# Redesigning an antibody Fv against a putative Se/S carrier protein

The target is a putative Se/S carrier protein-like domain-containing protein from Bacillota.

Target sequence: MATEDCVIIFPNITYAMKFERKIKETNISVKMIPVPRSISSSCGVCGKFDCANETEIEKLCQEADVRHDGIYRVYKEK

Starting Fv, numbered sequentially along each chain: VH: EVQLLESGGGLVQPGGSLRLSCAASGFDIENPEMMWVRQAPGKGLEWVSGINGGGDSTVYADSVKGRFTISRDNSKNTLYLQMNSLRAEDTAVYYCAYKSQELSTRSGFDIWGQGTMVTVSS VL: DIQMTQSPSTLSASVGDRVTITCRASQSIFIYLAWYQQKPGKAPKLLIYKASNLQSGVPSRFSGSGSGTEFTLTISSLQPDDFATYYCQQLEDGYTFGQGTKVEIK

The predicted pose of the binder on its target:
């Protein structure tokens, strides 16, 4: 089964930074990157992670009151 | 304008086979998830199968596992459903559906075709 | 497959009524639930995604709530255009639907 990448986008940099602080308290691998051109976002920074962690990341955001504007799938280049 | 158009339905005897097609216009189907959903006359919606944008991850409802195969051909902008060993309970209108890029993951399916009728009868 | 059970199966209501439809999952689906509207002879239309998010172009009288195993679709003031059949769909594991709730004019 192919591994797929996901990104979580944020309404502003404040929530992106809050997310980064909270995710570092976990063992979930997330890389903060510029938002891909294919995705419309209010904030230019997003968190990239393995889509297998989607539910854990959603739960983290709920529990830690990290507002976000959605999780989007990113397709690998051929 | 974005459209999905199903084709390939018809009358078939039990044990037979049909191949449904779902042609997309106004967009490339290589993007996120697609699915097949069926609806027997006068009944509710029943999920049949799903496929990712790359075509390498597929999922099937228990009722069709081993008999139906979902696939896509991105060069033809077309989704397929190969239906084998058809049974009377497979009689339904078959819809294809697509999750547009505007929707986040696991959000549901916002673009639907109008359906094609499959009748399995002796 | 995850089983989705809707209630009621049929609901009679008048224009202006507040309508509530519920959906129960056989196991936790977190927030991965969508609501659809379907009118006779037409394809389903997405109303709500991820339990509570209103799809673009859907009137604000529609709302959704819930998490885990129990979810609710609410129409705050029923309009003539809202007489239809409504389906929930889980997206946790596969894409199974509930059996539907038909909203009829009283």
């Amino acid at each position: 089964m192919a591994t797929e990448d996901c990104v979580i986008i944020f309404p502003n940099i404040t929530y992106a930074m809050k997310f980064e602080r909270k995710i570092k308290e976990t063992n979930i691998s997330v890389k903060m990157i510029p938002v891909p051109r294919s995705i419309s976002s209010s904030c230019g920074v997003c968190g990239k992670f393995d889509c297998a962690n989607e539910t854990e990341i959603e739960k983290l955001c709920q529990e830690a009151d990290v507002r976000h504007d959605g999780i989007y799938r990113v397709y690998k280049e051929k | 304008e974005v459209q999905l158009l199903e084709s390939g339905g018809g009358l078939v005897q039990p044990g037979g086979s049909l191949r449904l097609s779902c042609a997309a216009s106004g967009f490339d189907i290589e993007n996120p998830e697609m699915m097949w959903v069926r609806q027997a006359p006068g009944k509710g919606l029943e999920w049949v199968s799903g496929i990712n944008g790359g075509g390498d991850s597929t999922v099937y409802a228990d009722s069709v596992k081993g008999r139906f195969t979902i696939s896509r051909d991105n060069s033809k902008n077309t989704l397929y459903l190969q239906m084998n060993s058809l049974r009377a309970e497979d009689t339904a209108v078959y819809y294809c559906a697509y999750k547009s890029q505007e929707l986040s993951t696991r959000s549901g399916f916002d673009i639907w075709g109008q359906g094609t009728m499959v009748t399995v009868s002796s | 497959d995850i089983q989705m059970t809707q209630s009621p199966s049929t609901l009679s209501a008048s224009v202006g009524d507040r309508v509530t439809i519920t959906c129960r999952a056989s196991q936790s689906i977190f927030i991965y639930l969508a609501w659809y509207q379907q009118k006779p002879g037409k394809a389903p239309k997405l109303l709500i995604y991820k339990a509570s998010n209103l799809q673009s172009g859907v009137p604000s009288r529609f709302s959704g709530s819930g998490s885990g195993t129990e979810f609710t679709l609410t129409i705050s003031s029923l309009q003539p255009d809202d007489f239809a059949t409504y389906y929930c769909q889980q997206l946790e594991d596969g894409y199974t639907f509930g059996q539907g709730t038909k909203v009829e004019i009283k």

All structures here are computed, and every verdict on binding comes from a prediction of the interface, not a measurement.

## Step 1: VH E to D at position 33 and S to L at position 104

The pair ranks better than the start and is carried forward. VH D33 keeps the salt bridge to target R73 with a shorter side chain. VH L104 lies against target G70 and Y72, giving up serine's contact with I71. Nearby, VH L103 gains packing and a backbone hydrogen bond with target R73, and VH T105 settles against target E54. The loop may fit the target strand more closely, though neither replacement is tested alone.

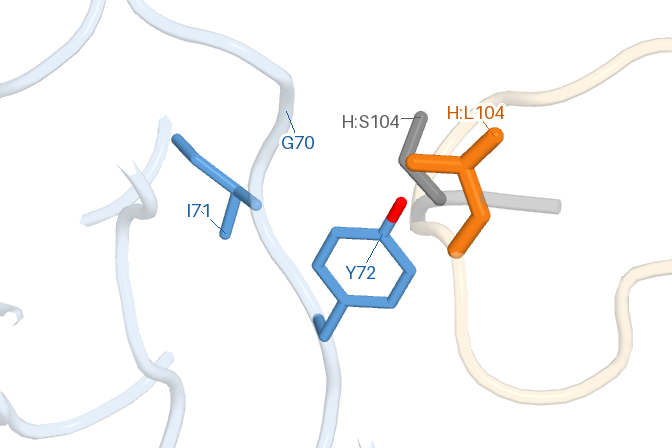
VH S to L at position 104, with the old side chain gray, the new one orange and target G70, I71 and Y72 blue. Here and below, any dashes link polar atoms that lie close in one sampled model; the text counts only contacts that most of the models share.

## Step 2: VH L to I at position 103; VL F to S at position 30

This variant ranks far worse than the best design so far and cannot be placed reliably on the target. Previously, VH L103 rested on target Y72 and R73, and VL F30 covered target T55, E58 and K59. Isoleucine's branch near the backbone could disturb the strand pairing, or serine could leave the helix uncovered.

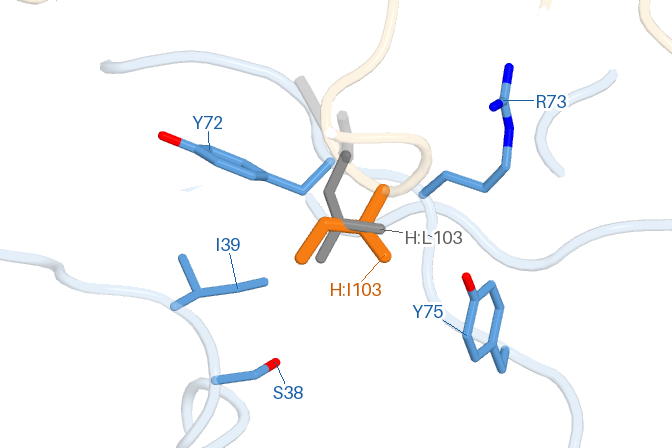
VH L to I at position 103, near target Y72, R73 and Y75.

## Step 3: VH L to I at position 103 and L to Y at position 104

The result ranks far worse, with no dependable pose. Tyrosine may be too bulky where VH L104 met target G70 and Y72. VH I103 is also a suspect, being shared with step 2, but it is never isolated.

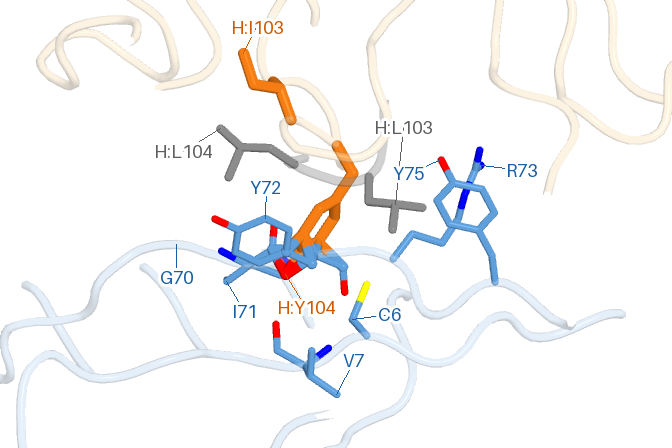
VH L to I at position 103 and L to Y at position 104, along target G70 to R73.

## Step 4: VH Q to I at position 101, L to R at position 103 and L to S at position 104

Together these rank far worse. VH I101 only grazes the target, where glutamine had no steady contact, and VH R103 loses leucine's backbone bond to target R73. VH S104 takes over the hydrogen bonds to target I71 from VH T105, suggesting that the loop slips by one residue. A new salt bridge from VL K50 to target E54 evidently does not compensate.

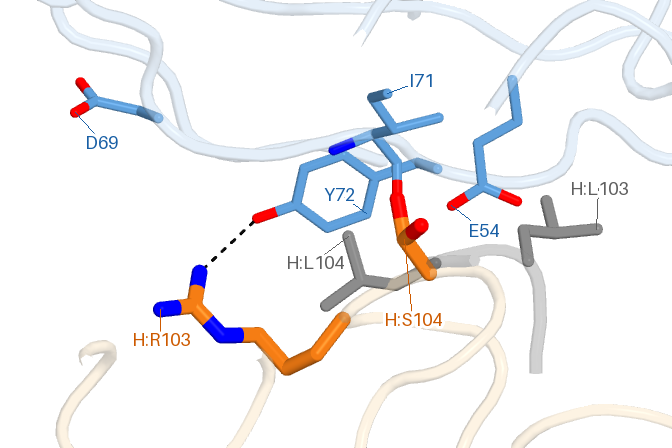
VH L to R at position 103 and L to S at position 104, near target I71 and Y72, with the old binder overlaid on the new pose.

## Step 5: VH D to E at position 33 and T to W at position 105

The design ranks far worse, and its placement is uncertain. VH E33 already paired with target R73 at the start, so tryptophan is the likelier cause. VH T105 fitted against target I71 and Y72 while hydrogen bonding to target E54, a role a large indole probably cannot fill.

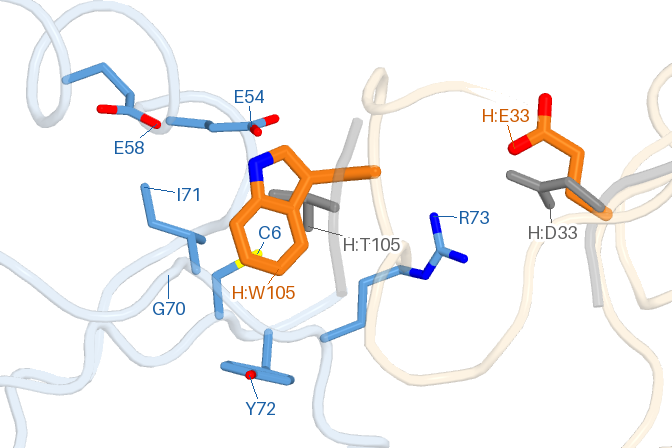
VH D to E at position 33 and T to W at position 105, overlaid on the earlier pose near target E54, I71 and R73.

## Step 6: VH L to S at position 104 and T to P at position 105

This pair also ranks far worse, without a trustworthy pose. The starting design accommodated VH S104, which points toward proline. It lacks both threonine's hydroxyl and a backbone NH, so it is unlikely to preserve the hydrogen bonds to target E54 and I71.

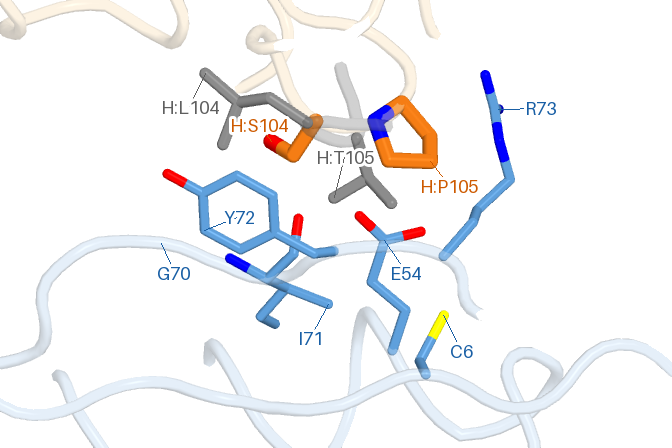
VH L to S at position 104 and T to P at position 105, overlaid on the earlier pose near target E54, I71 and Y72.

## Step 7: VH P to A at position 32 and E to P at position 102

These replacements rank better, and both are kept. VH E102 only brushed target R73, whereas P102 hydrogen bonds to it through the backbone. VH position 32 has no steady contact before or after, but VH N31 gains a hydrogen bond to target Y75. The benefit may come from altered loop shapes.

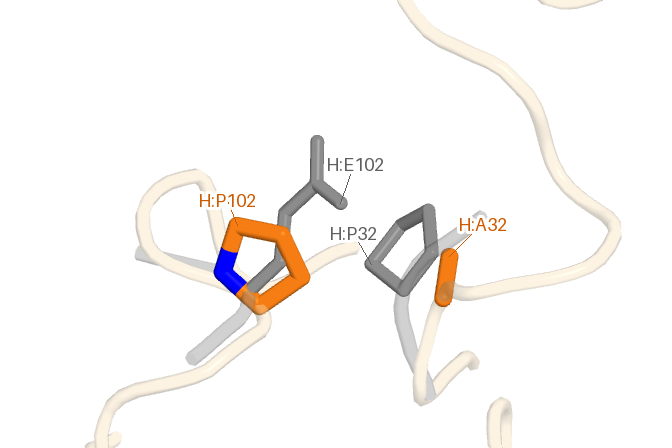
VH P to A at position 32 and E to P at position 102, with no target residue close enough to draw.

## Step 8: VH L to A at position 104; VL F to E at position 30

Against the step 7 design, this ranks far worse and yields no reliable complex. Alanine offers target G70 and Y72 less surface than leucine did. Glutamate removes the ring that covered the target helix and may be repelled by target E58.

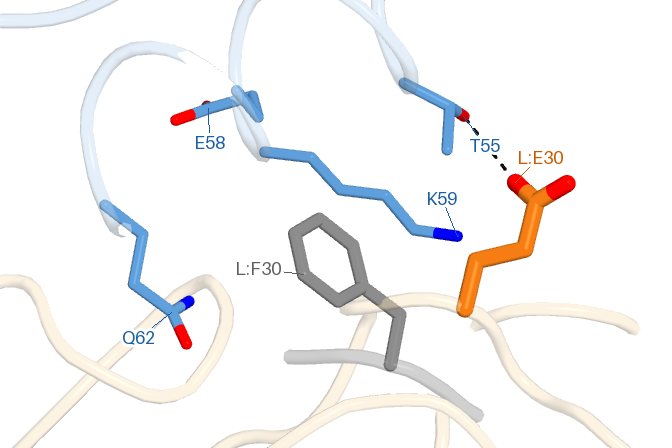
VL F to E at position 30, beside target T55, E58, K59 and Q62.

## Step 9: VH P to F at position 102; VL Y to W at position 32

The variant ranks worse. VH F102 leans on target Y75 but loses the backbone bond to target R73. VL W32 spreads over target E54, T55 and E58 without tyrosine's hydrogen bond to T55. VH L103 and T105 also lose some packing, so the added aromatic surface seems a poor trade.

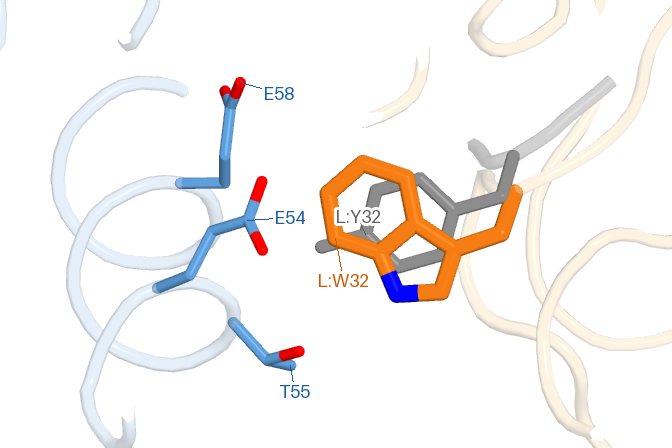
VL Y to W at position 32, beside target E54, T55 and E58.

## Step 10: VH L to S at position 104 and T to P at position 105; VL F to G at position 30

This combination ranks far worse, with no convincing pose. It repeats step 6, again endangering the bonds to target I71, and also strips the VL ring from the target helix. Glycine's own effect cannot be separated.

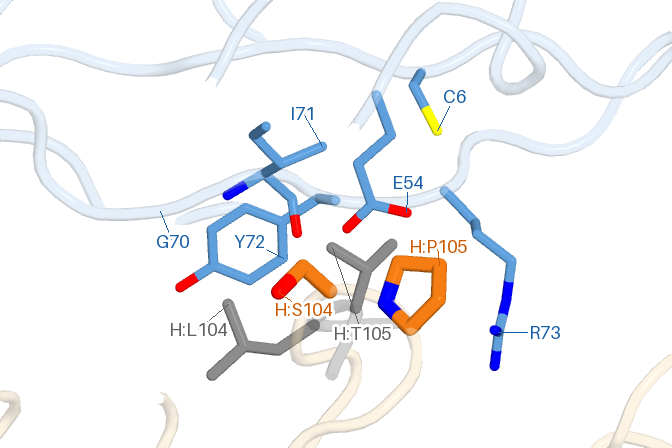
VH L to S at position 104 and T to P at position 105, superposed on the earlier pose beside target G70 to R73.

## Step 11: VH G to D at position 54 and L to N at position 103; VL Y to R at position 32

The trio ranks far worse and cannot be positioned with confidence. Asparagine puts a polar group where VH L103 met target R73 and Y75, and arginine may not reproduce the bond from VL Y32 to target T55. VH D54 could also add negative charge near target E4, which glycine skimmed.

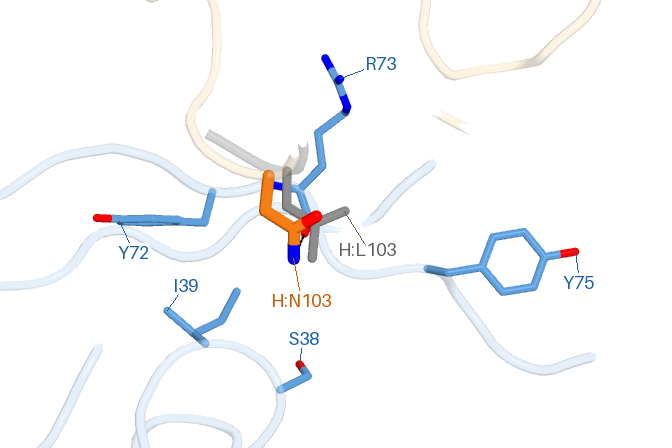
VH L to N at position 103, near target Y72, R73 and Y75.

## Step 12: VH N to Y at position 31 and Q to I at position 101

The design ranks about the same, so step 7 remains the best design so far. VH I101 turns a slight touch on target Y72 into packing, while VH R106 and VL I31 gain packing on target E54 and E58, respectively. The hydrogen bonds from VH N31 to target Y75 and VH P102 to target R73 disappear, perhaps cancelling those gains.

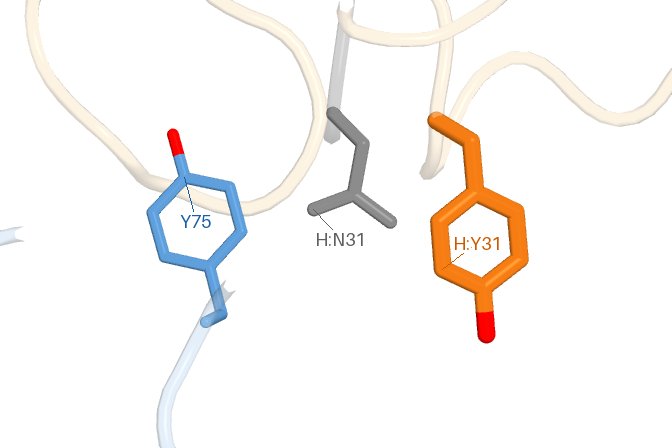
VH N to Y at position 31, near target Y75.

## Step 13: VH L to K at position 103; VL F to M at position 30

This ranks far worse, and no clear pose emerges. Lysine would bring positive charge to where leucine touched target R73. Methionine remains hydrophobic but may cover the target helix less well than a flat ring.

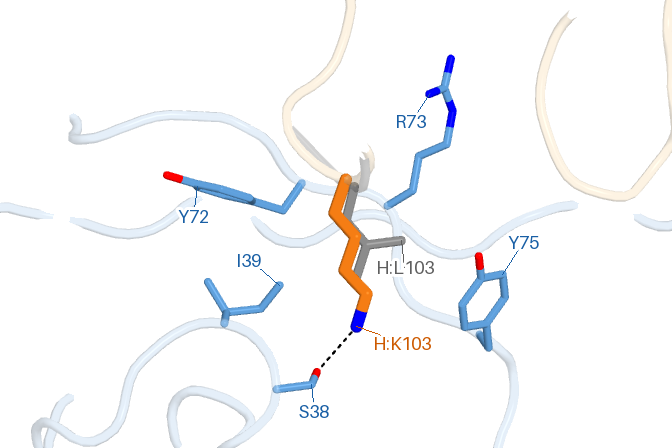
VH L to K at position 103, near target Y72, R73 and Y75.

## Step 14: VH L to F at position 104; VL F to N at position 30 and Y to N at position 32

These replacements rank far worse, leaving the pose unresolved. Both VL aromatics that met the helix around target T55 become small amides, while VH F104 may crowd target G70 and Y72. Any of them could contribute.

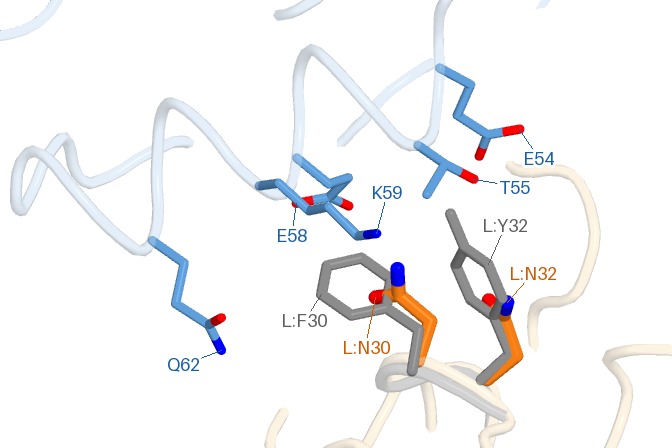
VL F to N at position 30 and Y to N at position 32, overlaid on the earlier pose beside target T55, E58 and K59.

## Step 15: VH N to Y at position 31 and G to E at position 54; VL L to N at position 91

This set ranks better and becomes the best design so far. VH Y31 trades a hydrogen bond to target Y75 for packing against it, and VH E54 joins it there. That may outweigh placing a like charge near target E4 and losing VH L103's packing on target R73. VL position 91 has no steady contact either way. VH Y31 had none in step 12, so its role appears to depend on its surroundings.

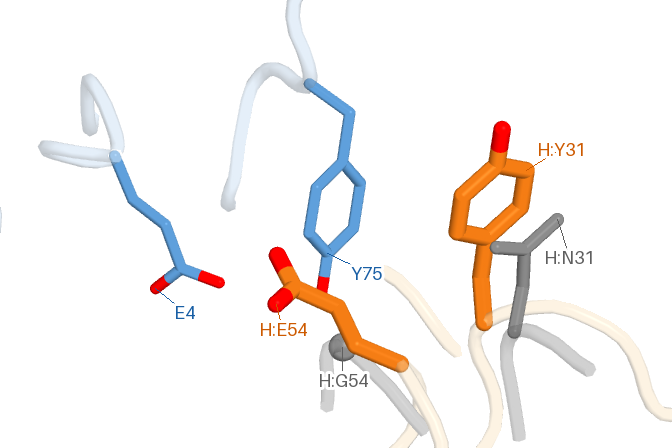
VH N to Y at position 31 and G to E at position 54, with target E4 and Y75.

## Step 16: VH E to T at position 54; VL Y to L at position 32

Compared with step 15, the pair ranks far worse. Neither new residue holds a contact, so VH position 54 no longer meets target Y75 and VL position 32 loses its bond to target T55. The salt bridge from VH D33 to target R73 also goes. Relieving the like charge near target E4 apparently cannot offset these losses.

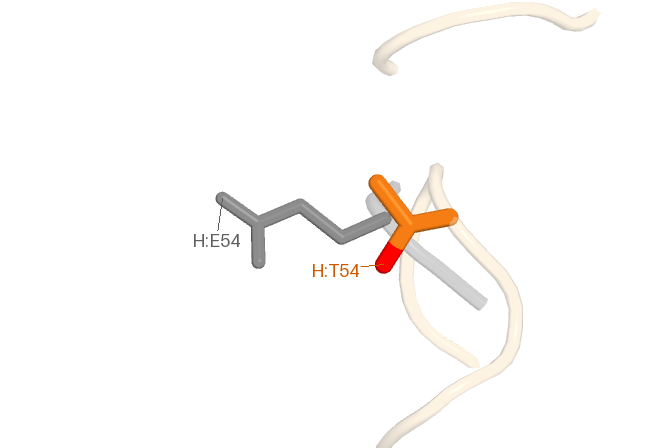
VH E to T at position 54, with the old binder overlaid on the new pose and no target residue near enough to draw.

## Step 17: VH R to N at position 106; VL K to Y at position 50

The variant ranks far worse and lacks a credible pose. VH R106 and VL K50 formed salt bridges with target E54 and E58, respectively. Neutral replacements probably leave this acidic helix without its charge partners.

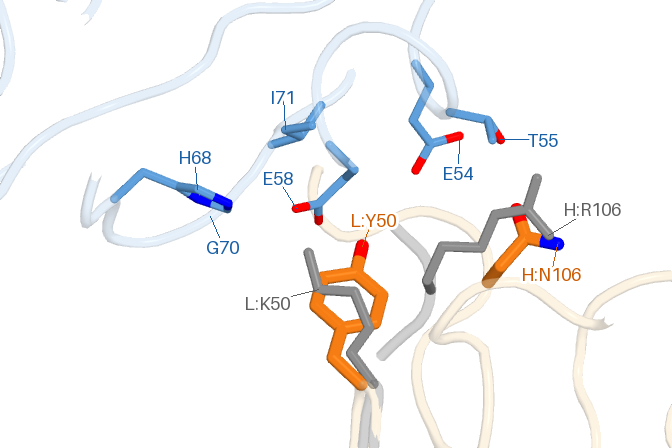
VH R to N at position 106 and VL K to Y at position 50, overlaid on the earlier pose near target E54 and E58.

## The resulting design

The best overall is the step 15 design, which carries the replacements from steps 1, 7 and 15. It ranks far better than the start, with moderate confidence in its predicted interface.

Final sequence: VH: EVQLLESGGGLVQPGGSLRLSCAASGFDIEYADMMWVRQAPGKGLEWVSGINGEGDSTVYADSVKGRFTISRDNSKNTLYLQMNSLRAEDTAVYYCAYKSQPLLTRSGFDIWGQGTMVTVSS VL: DIQMTQSPSTLSASVGDRVTITCRASQSIFIYLAWYQQKPGKAPKLLIYKASNLQSGVPSRFSGSGSGTEFTLTISSLQPDDFATYYCQQNEDGYTFGQGTKVEIK

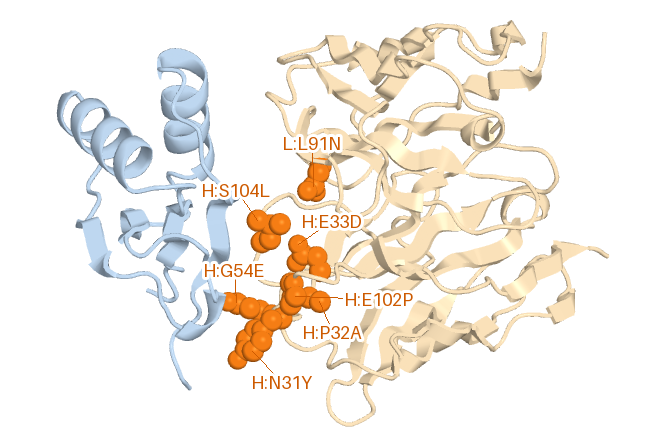
The whole final complex, with the target pale blue, the binder pale orange and side chains that differ from the start as orange spheres.

## What this target wants from a binder

The predictions favor a VH CDR3 loop that pairs its backbone with target I71 and R73, with leucines at positions 103 and 104 and a small, hydrogen-bonding threonine at 105. Around it, they favor VH P102, an acid at VH 33 for target R73, and VH Y31 and E54 against target Y75. On the target helix, they favor aromatic VL F30 for packing, VL Y32 for its bond to target T55, and positive VH R106 and VL K50 opposite target E54 and E58.

The predictions argue against polar or charged residues at VH 103, aromatics at VH 104, proline or tryptophan at VH 105, and removing the helix-facing rings or positive charges. Every step changes several residues, so these preferences are inferred from combinations.